# Matching a nanobody to a mixed surface on Bgt-51729

A surface that interleaves greasy and charged side chains poses a double problem: a binder must cover the hydrocarbon while finding partners for the polar groups it takes out of water. This site on Bgt-51729, from Blumeria graminis, is such a surface. Helical leucines and a tyrosine sit among charged residues, beside strands bearing a phenylalanine, a lysine, an aspartate and several neutral polar groups.

Target sequence: MKFLGAASTGAITSLLLLVPAALGTQVYTCYRSQPLSKALIDDLARYATADQVYENDPGYGDRQVHKTHRFSKNKDATGSVDYLIQIVGPQNTIMVFEYSSHSWLECPLS

Starting nanobody: QVQLQESGGGLVQPGGSLRLSCAASGTIISMNFMGWYRQAPGKERELVASIEPRGSTHYAESVEGRFTISRDNVKNTLYLQMNSLKPEDTAMYYCRDLDSESWGQGTQVTVSS

The two are predicted to dock like this:
């Protein structure tokens, strides 16, 4: 099975994943872009507002999304990447998403 | 290697204005997510203004309407125009490249009556 073919993958991917863990720094790990540090996301989450919660946002109707903040960062040769920060639930949990191919993909904290 | 150098701080009376500058090398300010932070004695650093690569700006509630972030692509320099300054704006101000998470050395702003 060639799911591992081009990435062969694991060597390069494994090294990238290990660097944040070796430094002890928590990061949000996204699909297409470089990891986002927890410290940066905490700072940007302070900009979140209640007036930009939309039906197409992830978890709409399933989680209580209180506030959102949207921002973009440049990526190398592929242009910019759009991100969404959500503040959700009774404990104001931060969730982070990367926009790719018409959908918001979650960037788990690790 | 990203290097950021702030200038323009100083002592000013309440109601006054200052413009901070941040000269950059090793990064292109017009293409990067940039921000200004401040840290008052005994407090955590806080993000007070940011500008995205596409030009969108955001401000902390405490400074909105008084501070303006901008940039000069020719000089590769980030600015913070600070108007209607208050004693609570007294802090060390830092330029930051939010893409690389690099910090400048800081410039002191003191607002005293």
């Amino acid at each position: 099975m060639k799911f591992l073919g081009a990435a062969s993958t694991g060597a390069i991917t494994s090294l990238l994943l290990l660097v944040p863990a070796a430094l002890g720094t928590q990061v949000y790990t996204c699909y297409r872009s470089q990891p986002l540090s927890k410290a940066l996301i905490d700072d940007l989450a302070r900009y979140a507002t209640a007036d930009q919660v939309y039906e197409n946002d992830p978890g709409y109707g399933d989680r209580q999304v209180h506030k959102t903040h949207r921002f973009s960062k440049n990526k190398d040769a592929t242009g910019s990447v759009d991100y969404l920060i959500q503040i959700v639930g009774p404990q104001n949990t931060i969730m982070v998403f990367e926009y790719s191919s018409h959908s918001w993909l979650e960037c788990p904290l690790s | 290697q990203v290097q950021l150098q702030e200038s323009g701080g100083g002592l000013v009376q309440p109601g006054g204005s200052l413009r901070l500058s941040c000269a950059a090398s090793g990064t292109i300010i017009s293409m990067n997510f940039m921000g200004w932070y401040r840290q008052a004695p005994g407090k955590e650093r806080e993000l007070v203004a940011s500008i995205e690569p596409r030009g969108s700006t955001h401000y902390a509630e405490s400074v909105e309407g008084r501070f303006t972030i901008s940039r000069d692509n020719v000089k590769n320099t980030l600015y913070l125009q600070m108007n209607s300054l208050k004693p609570e704006d007294t802090a060390m101000y830092y330029c930051r490249d939010l893409d690389s998470e690099s910090w400048g050395q800081g410039t002191q702003v003191t607002v005293s009556s």

All structures were generated by a model, and their effects on binding were computed, not measured. Numbering is sequential along each chain and follows no antibody scheme. Each variant was made from the baseline, the best design up to that point, and compared with it.

## 1. E101L

Given E101L, the variant was expected to bind less well than the baseline. Glu101, in the binder's CDR3, had hydrogen-bonded to Ser37 in a target loop. Leucine cannot make that bond, a plausible reason why the variant found no reliable pose.

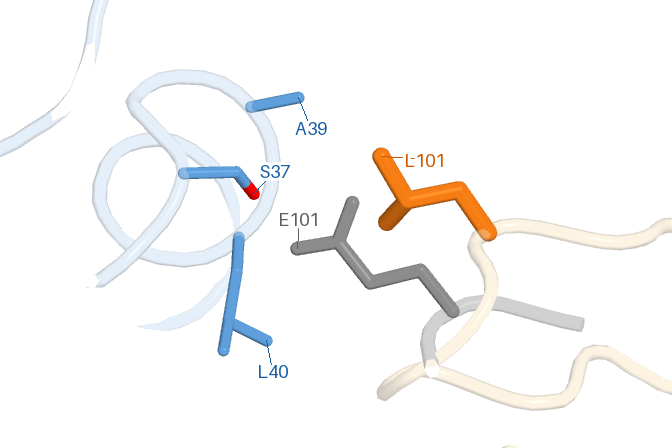
E101L near target Ser37, Ala39 and Leu40, with the old side chain gray, the new one orange and target residues blue. In every panel, a dashed line is a polar contact in that particular model; a bond that most other predictions lack is treated as absent in the text.

## 2. R54V and E101N

R54V and E101N together appeared to weaken predicted binding. Arg54 in CDR2 had formed a hydrogen bond to target Ser80 and a salt bridge with target Asp82, neither possible for valine. Asparagine at 101 may also have been too short for target Ser37. Docking was uncertain, and the two effects could not be separated.

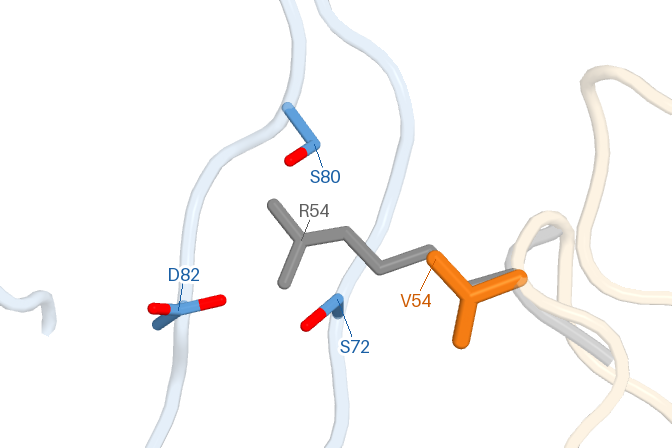
R54V, overlaid on the baseline pose, near target Ser72, Ser80 and Asp82.

## 3. P53D and D99Y

Once P53D and D99Y were introduced, the nanobody became a weaker binder in the model. Pro53 in CDR2 had rested against target Lys73 and Asn74, while Asp99 in CDR3 had formed a salt bridge with that lysine. No trustworthy pose emerged, but losing this charge pair or adding a carboxylate near target Asp82 could have contributed.

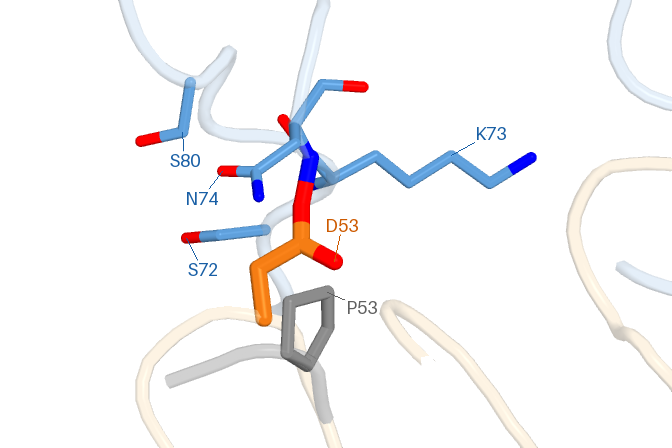
P53D beside target Ser72, Lys73, Asn74 and Ser80.

## 4. R54S, L98R and D99L

The combination of R54S, L98R and D99L counted as a loss for predicted binding. It removed the binder's charged partners for target Asp82 and Lys73, and put a charge where CDR3's Leu98 had lain against target Leu40. Any of these might explain the poorly defined complex.

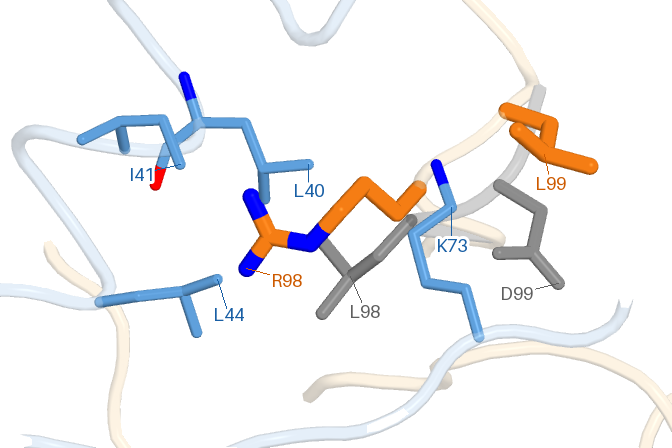
L98R and D99L, overlaid on the baseline pose, near target Leu40, Ile41, Leu44 and Lys73.

## 5. L98V

When L98V was introduced, predicted binding declined. Valine kept the hydrophobic character of the binder's Leu98, but it is shorter and branches nearer the backbone. It may have failed to reach target Leu40, although the pose was too uncertain to show this.

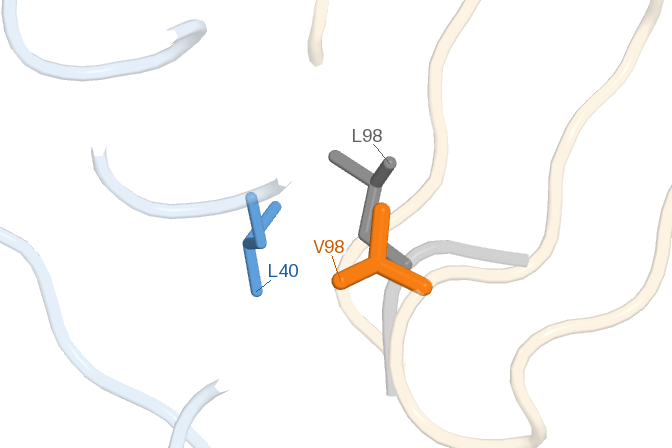
L98V, overlaid on the baseline pose, beside target Leu40.

## 6. M31E and H58N

For the M31E and H58N variant, computed binding was about on par with the baseline. Glu31 in CDR1 kept methionine's hydrogen bond to target Asn74, which used the binder's backbone. Asn58 in CDR2 still lay against target Tyr47 but lost histidine's contact with target His69. The salt bridge from binder Arg54 to target Asp82 also disappeared, at little apparent net cost. Neither edit was kept.

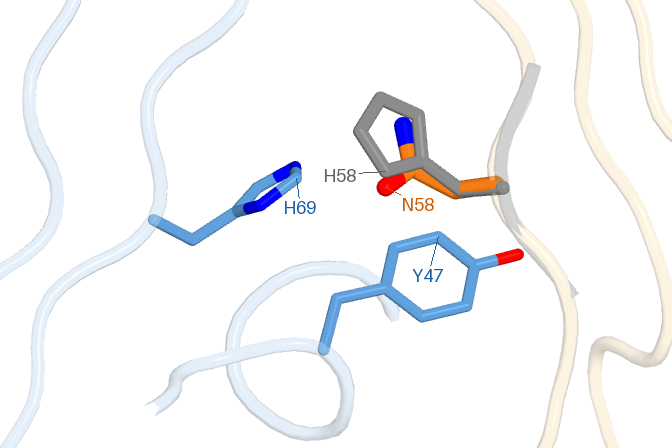
H58N beside target Tyr47 and His69.

## 7. F33Y and E52Y

Given F33Y and E52Y, the variant was expected to fall short of the baseline. Phe33 in CDR1 had nestled against target Leu44, Phe71 and Lys73. Glu52 in CDR2 had touched that same phenylalanine and hydrogen-bonded to the backbone of target Ser72. The model could not place the variant firmly, perhaps because two tyrosines crowded this region or buried an unpaired hydroxyl.

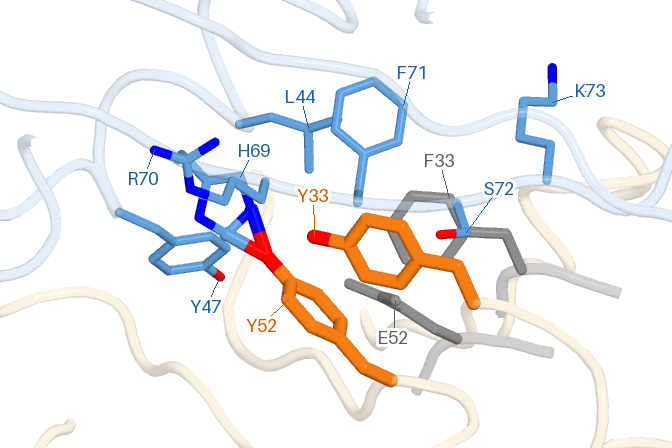
F33Y and E52Y among target Leu44, Tyr47 and His69 through Lys73.

## 8. E52G

E52G appeared to make the nanobody a less potent binder in the model, which found no convincing complex. Glycine offers nothing to replace the carboxylate that had engaged the backbone of target Ser72, and it may also have loosened CDR2.

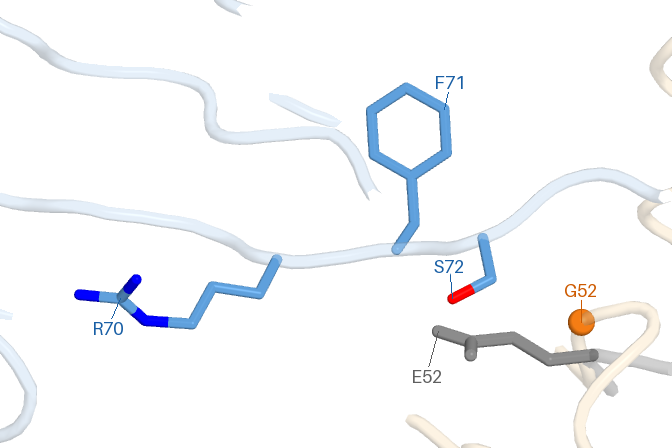
E52G beside target Arg70, Phe71 and Ser72.

## 9. R54S, D99L and E101D

With R54S, D99L and E101D in place, the design became a weaker predicted binder. Its salt bridges to target Asp82 and Lys73 could no longer form, and the acid facing target Ser37 was shortened. With no dependable pose, the conservative E101D could not be judged apart from its companions.

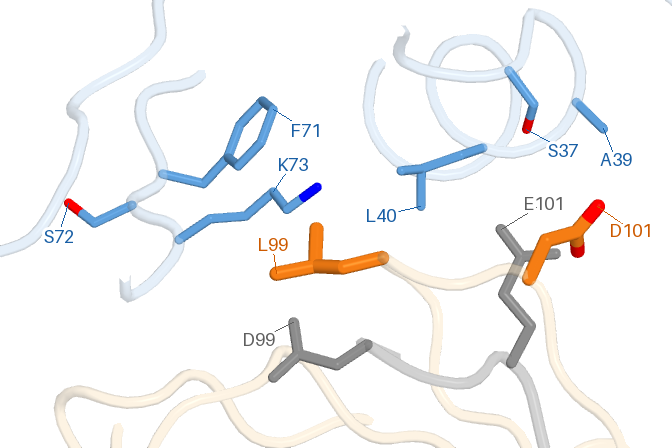
D99L and E101D near target Ser37, Ala39, Leu40 and Phe71 through Lys73.

## 10. S50R and R54L

The pair S50R and R54L was a setback for computed binding. Ser50 in CDR2 had hydrogen-bonded to target Tyr47, in a space possibly too small for arginine. Leucine at 54 could pair with neither Ser80 nor Asp82 of the target. The binding geometry remained unresolved.

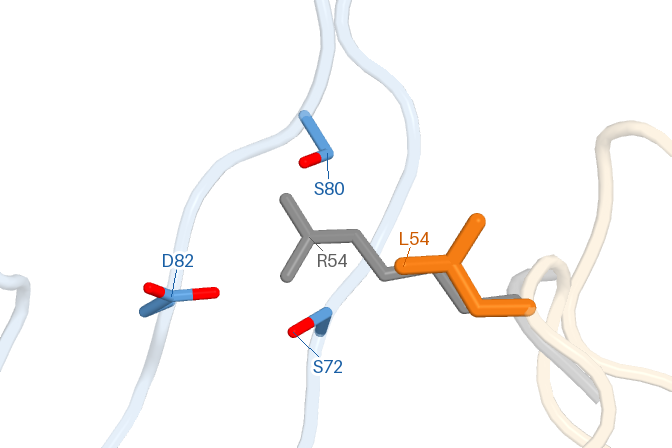
R54L, overlaid on the baseline pose, near target Ser72, Ser80 and Asp82.

## 11. S50W

When S50W was introduced alone, modelled binding fell. An indole replaced the small hydroxyl that had bonded to target Tyr47, and no secure pose was found. Together with the arginine variant, this suggested little room at binder position 50, despite the target's nearby aromatic rings.

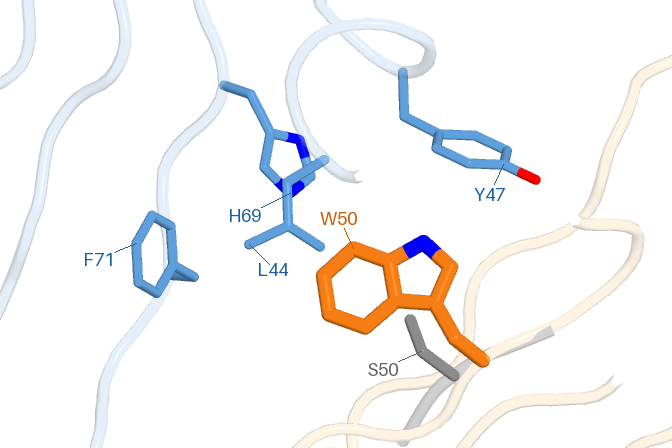
S50W among target Leu44, Tyr47, His69 and Phe71.

## 12. N32S, F33L and E52D

For the variant carrying N32S, F33L and E52D, predicted binding roughly matched the baseline. Ser32 in CDR1 gave up asparagine's faint contact with target Asn74. Leu33 still covered target Phe71 and Lys73 but no longer reached Leu44. Asp52 lost contact with target Phe71 yet kept the bond to the Ser72 backbone, suggesting that the carboxylate mattered more than its reach. Binder Arg54 switched its hydrogen bond from target Ser80 to Ser72. The baseline stayed unchanged.

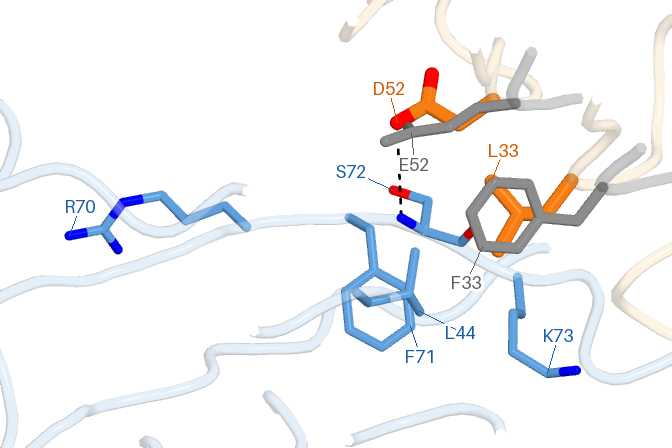
F33L and E52D near target Leu44 and Arg70 through Lys73.

## 13. R54N, L98F and E101R

Given R54N, L98F and E101R, the variant was expected to trail the baseline. It removed the charge facing target Asp82, enlarged the side chain against target Leu40 and reversed the charge beside target Ser37. The pose was doubtful, and no single edit could be blamed.

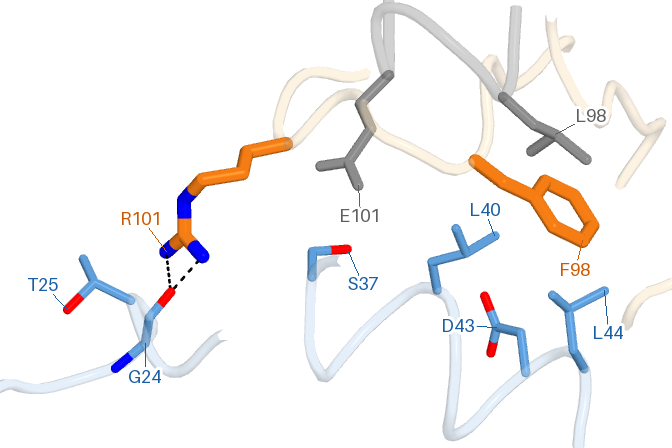
L98F and E101R near target Gly24, Thr25, Ser37, Leu40, Asp43 and Leu44.

## 14. H58F

H58F appeared to lower the binder's predicted affinity and left its placement uncertain. Binder His58 had lain against target Tyr47 and His69. Because asparagine had been tolerated here in variant 6, the position may favor a compact polar side chain over a larger, purely hydrophobic ring.

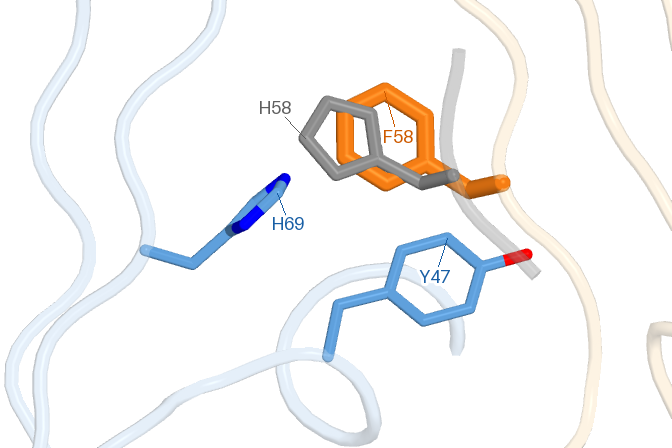
H58F beside target Tyr47 and His69.

## 15. P53N

Once P53N was introduced, the nanobody became a far tighter binder in the model. Proline had packed against target Lys73 and Asn74, whereas asparagine only brushed target Ser72, Asn74 and Ser80. Binder Asn32 settled against target Asn74, but Glu52 lost its bond to the target's Ser72 backbone, and Asp99 its salt bridge with target Lys73.

These contacts did not explain so large a gain. A neutral amide may have suited this polar patch, or removing proline may have let CDR2 relax. The variant became the baseline.

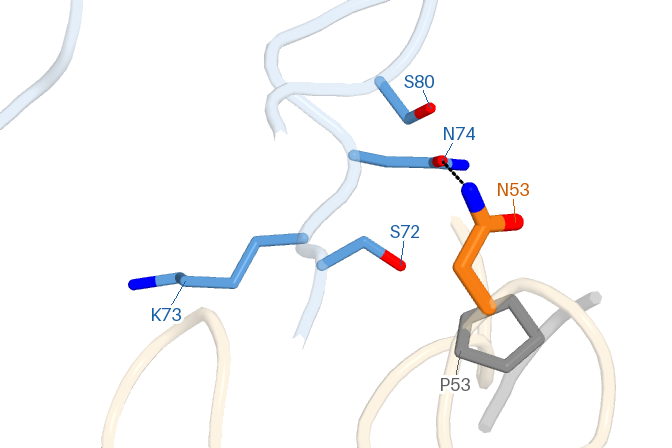
P53N beside target Ser72, Lys73, Asn74 and Ser80.

## 16. N32S and S100T

N32S with S100T counted as a gain for predicted binding. Asn32 had by then been packing against and hydrogen-bonding to target Asn74, which serine merely grazed. Position 100 in CDR3 made no lasting target contact before or after.

The benefit seemed indirect. Binder Met31 and Glu52 regained their hydrogen bonds to target Asn74 and Ser72, respectively, and Asp99 traded packing against target Lys73 for a salt bridge. Both edits were carried forward, with the credit undivided.

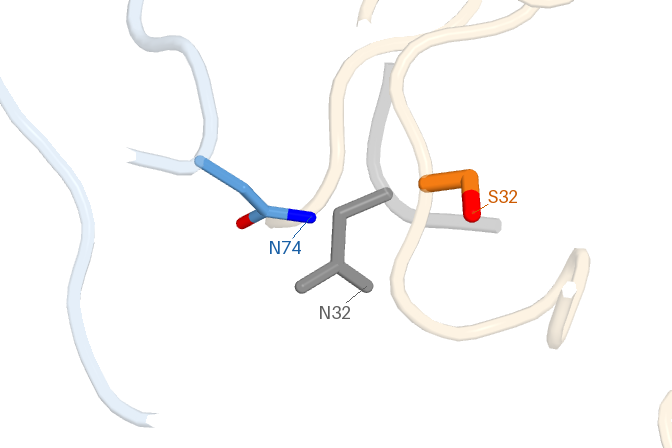
N32S beside target Asn74.

## 17. I29L, E52D and R96S

When I29L, E52D and R96S were introduced, predicted binding improved greatly. Asp52 gave up packing on target Phe71, kept the bond to the Ser72 backbone and added one to that serine's side chain. Position 29 in CDR1 stayed clear of the target. Arg96 in CDR3, originally paired with target Asp43, had been only skimming it, and serine made no persistent contact.

Elsewhere, binder Leu47 and Ala49 gained backbone hydrogen bonds to target Tyr47 as Ser50 let go of it. Binder Ser32 packed against target Asn74, while Met31 lost its bond there. The interface seemed to have reseated, although no edit could be credited alone. All three were kept.

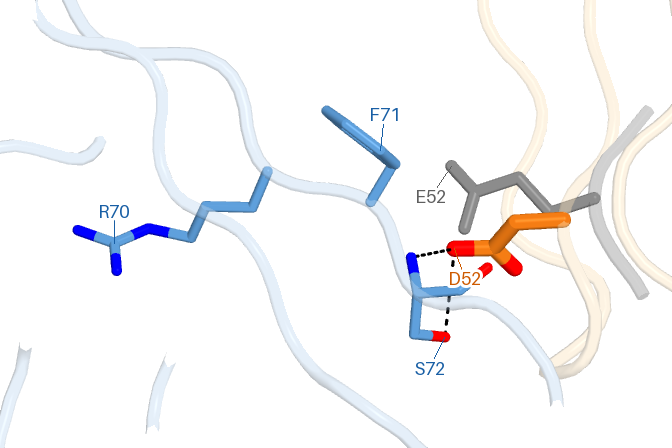
E52D beside target Arg70, Phe71 and Ser72.

## The resulting design

Variant 17 was the best overall, with a confidently modelled interface and predicted binding far above that of the starting design. It carried I29L, N32S, E52D, P53N, R96S and S100T.

Final sequence: QVQLQESGGGLVQPGGSLRLSCAASGTILSMSFMGWYRQAPGKERELVASIDNRGSTHYAESVEGRFTISRDNVKNTLYLQMNSLKPEDTAMYYCSDLDTESWGQGTQVTVSS

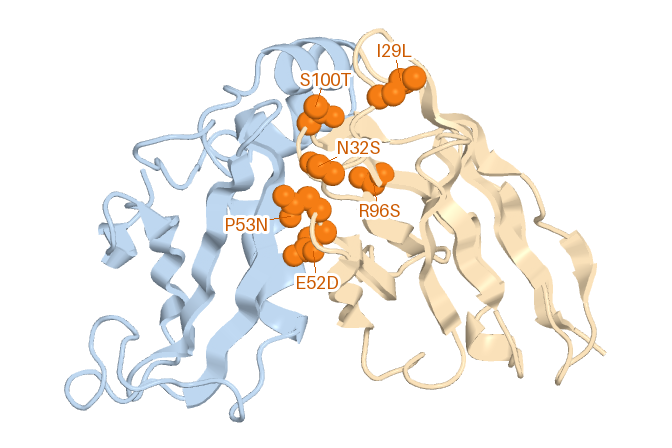
The final complex, with the target pale blue, the binder pale orange and side chains that differ from the start as orange spheres.

## What the predictions favored

Along the target's strands, the predictions favored a polar CDR2. In the final model, binder Asp52 bonded to Ser72, Asn53 bonded to Ser72, Asn74, Ser80 and the Lys73 backbone, and Arg54 paired with Asp82. In CDR3, Asp99 balanced target Lys73. Every variant replacing Arg54 or Asp99 was predicted to bind worse, though each carried other edits.

Toward the helix, the predictions favored closely fitted hydrophobic side chains: binder Phe33 against Leu44 and the neighboring Phe71, Leu98 against Leu40, and framework Leu47 against Asp43, Leu44 and Tyr47. Polar groups completed this side, with framework Tyr37 and Arg45 engaging target Asp43, Glu101 bonding to target Ser37, and His58 resting against target Tyr47 and His69.

The predictions disfavored bulk at binder position 50, glycine at 52, phenylalanine at 58, valine at 98 and leucine at 101. Overall, they favored keeping the hydrophobic contacts well fitted and meeting the target's polar groups with polar partners.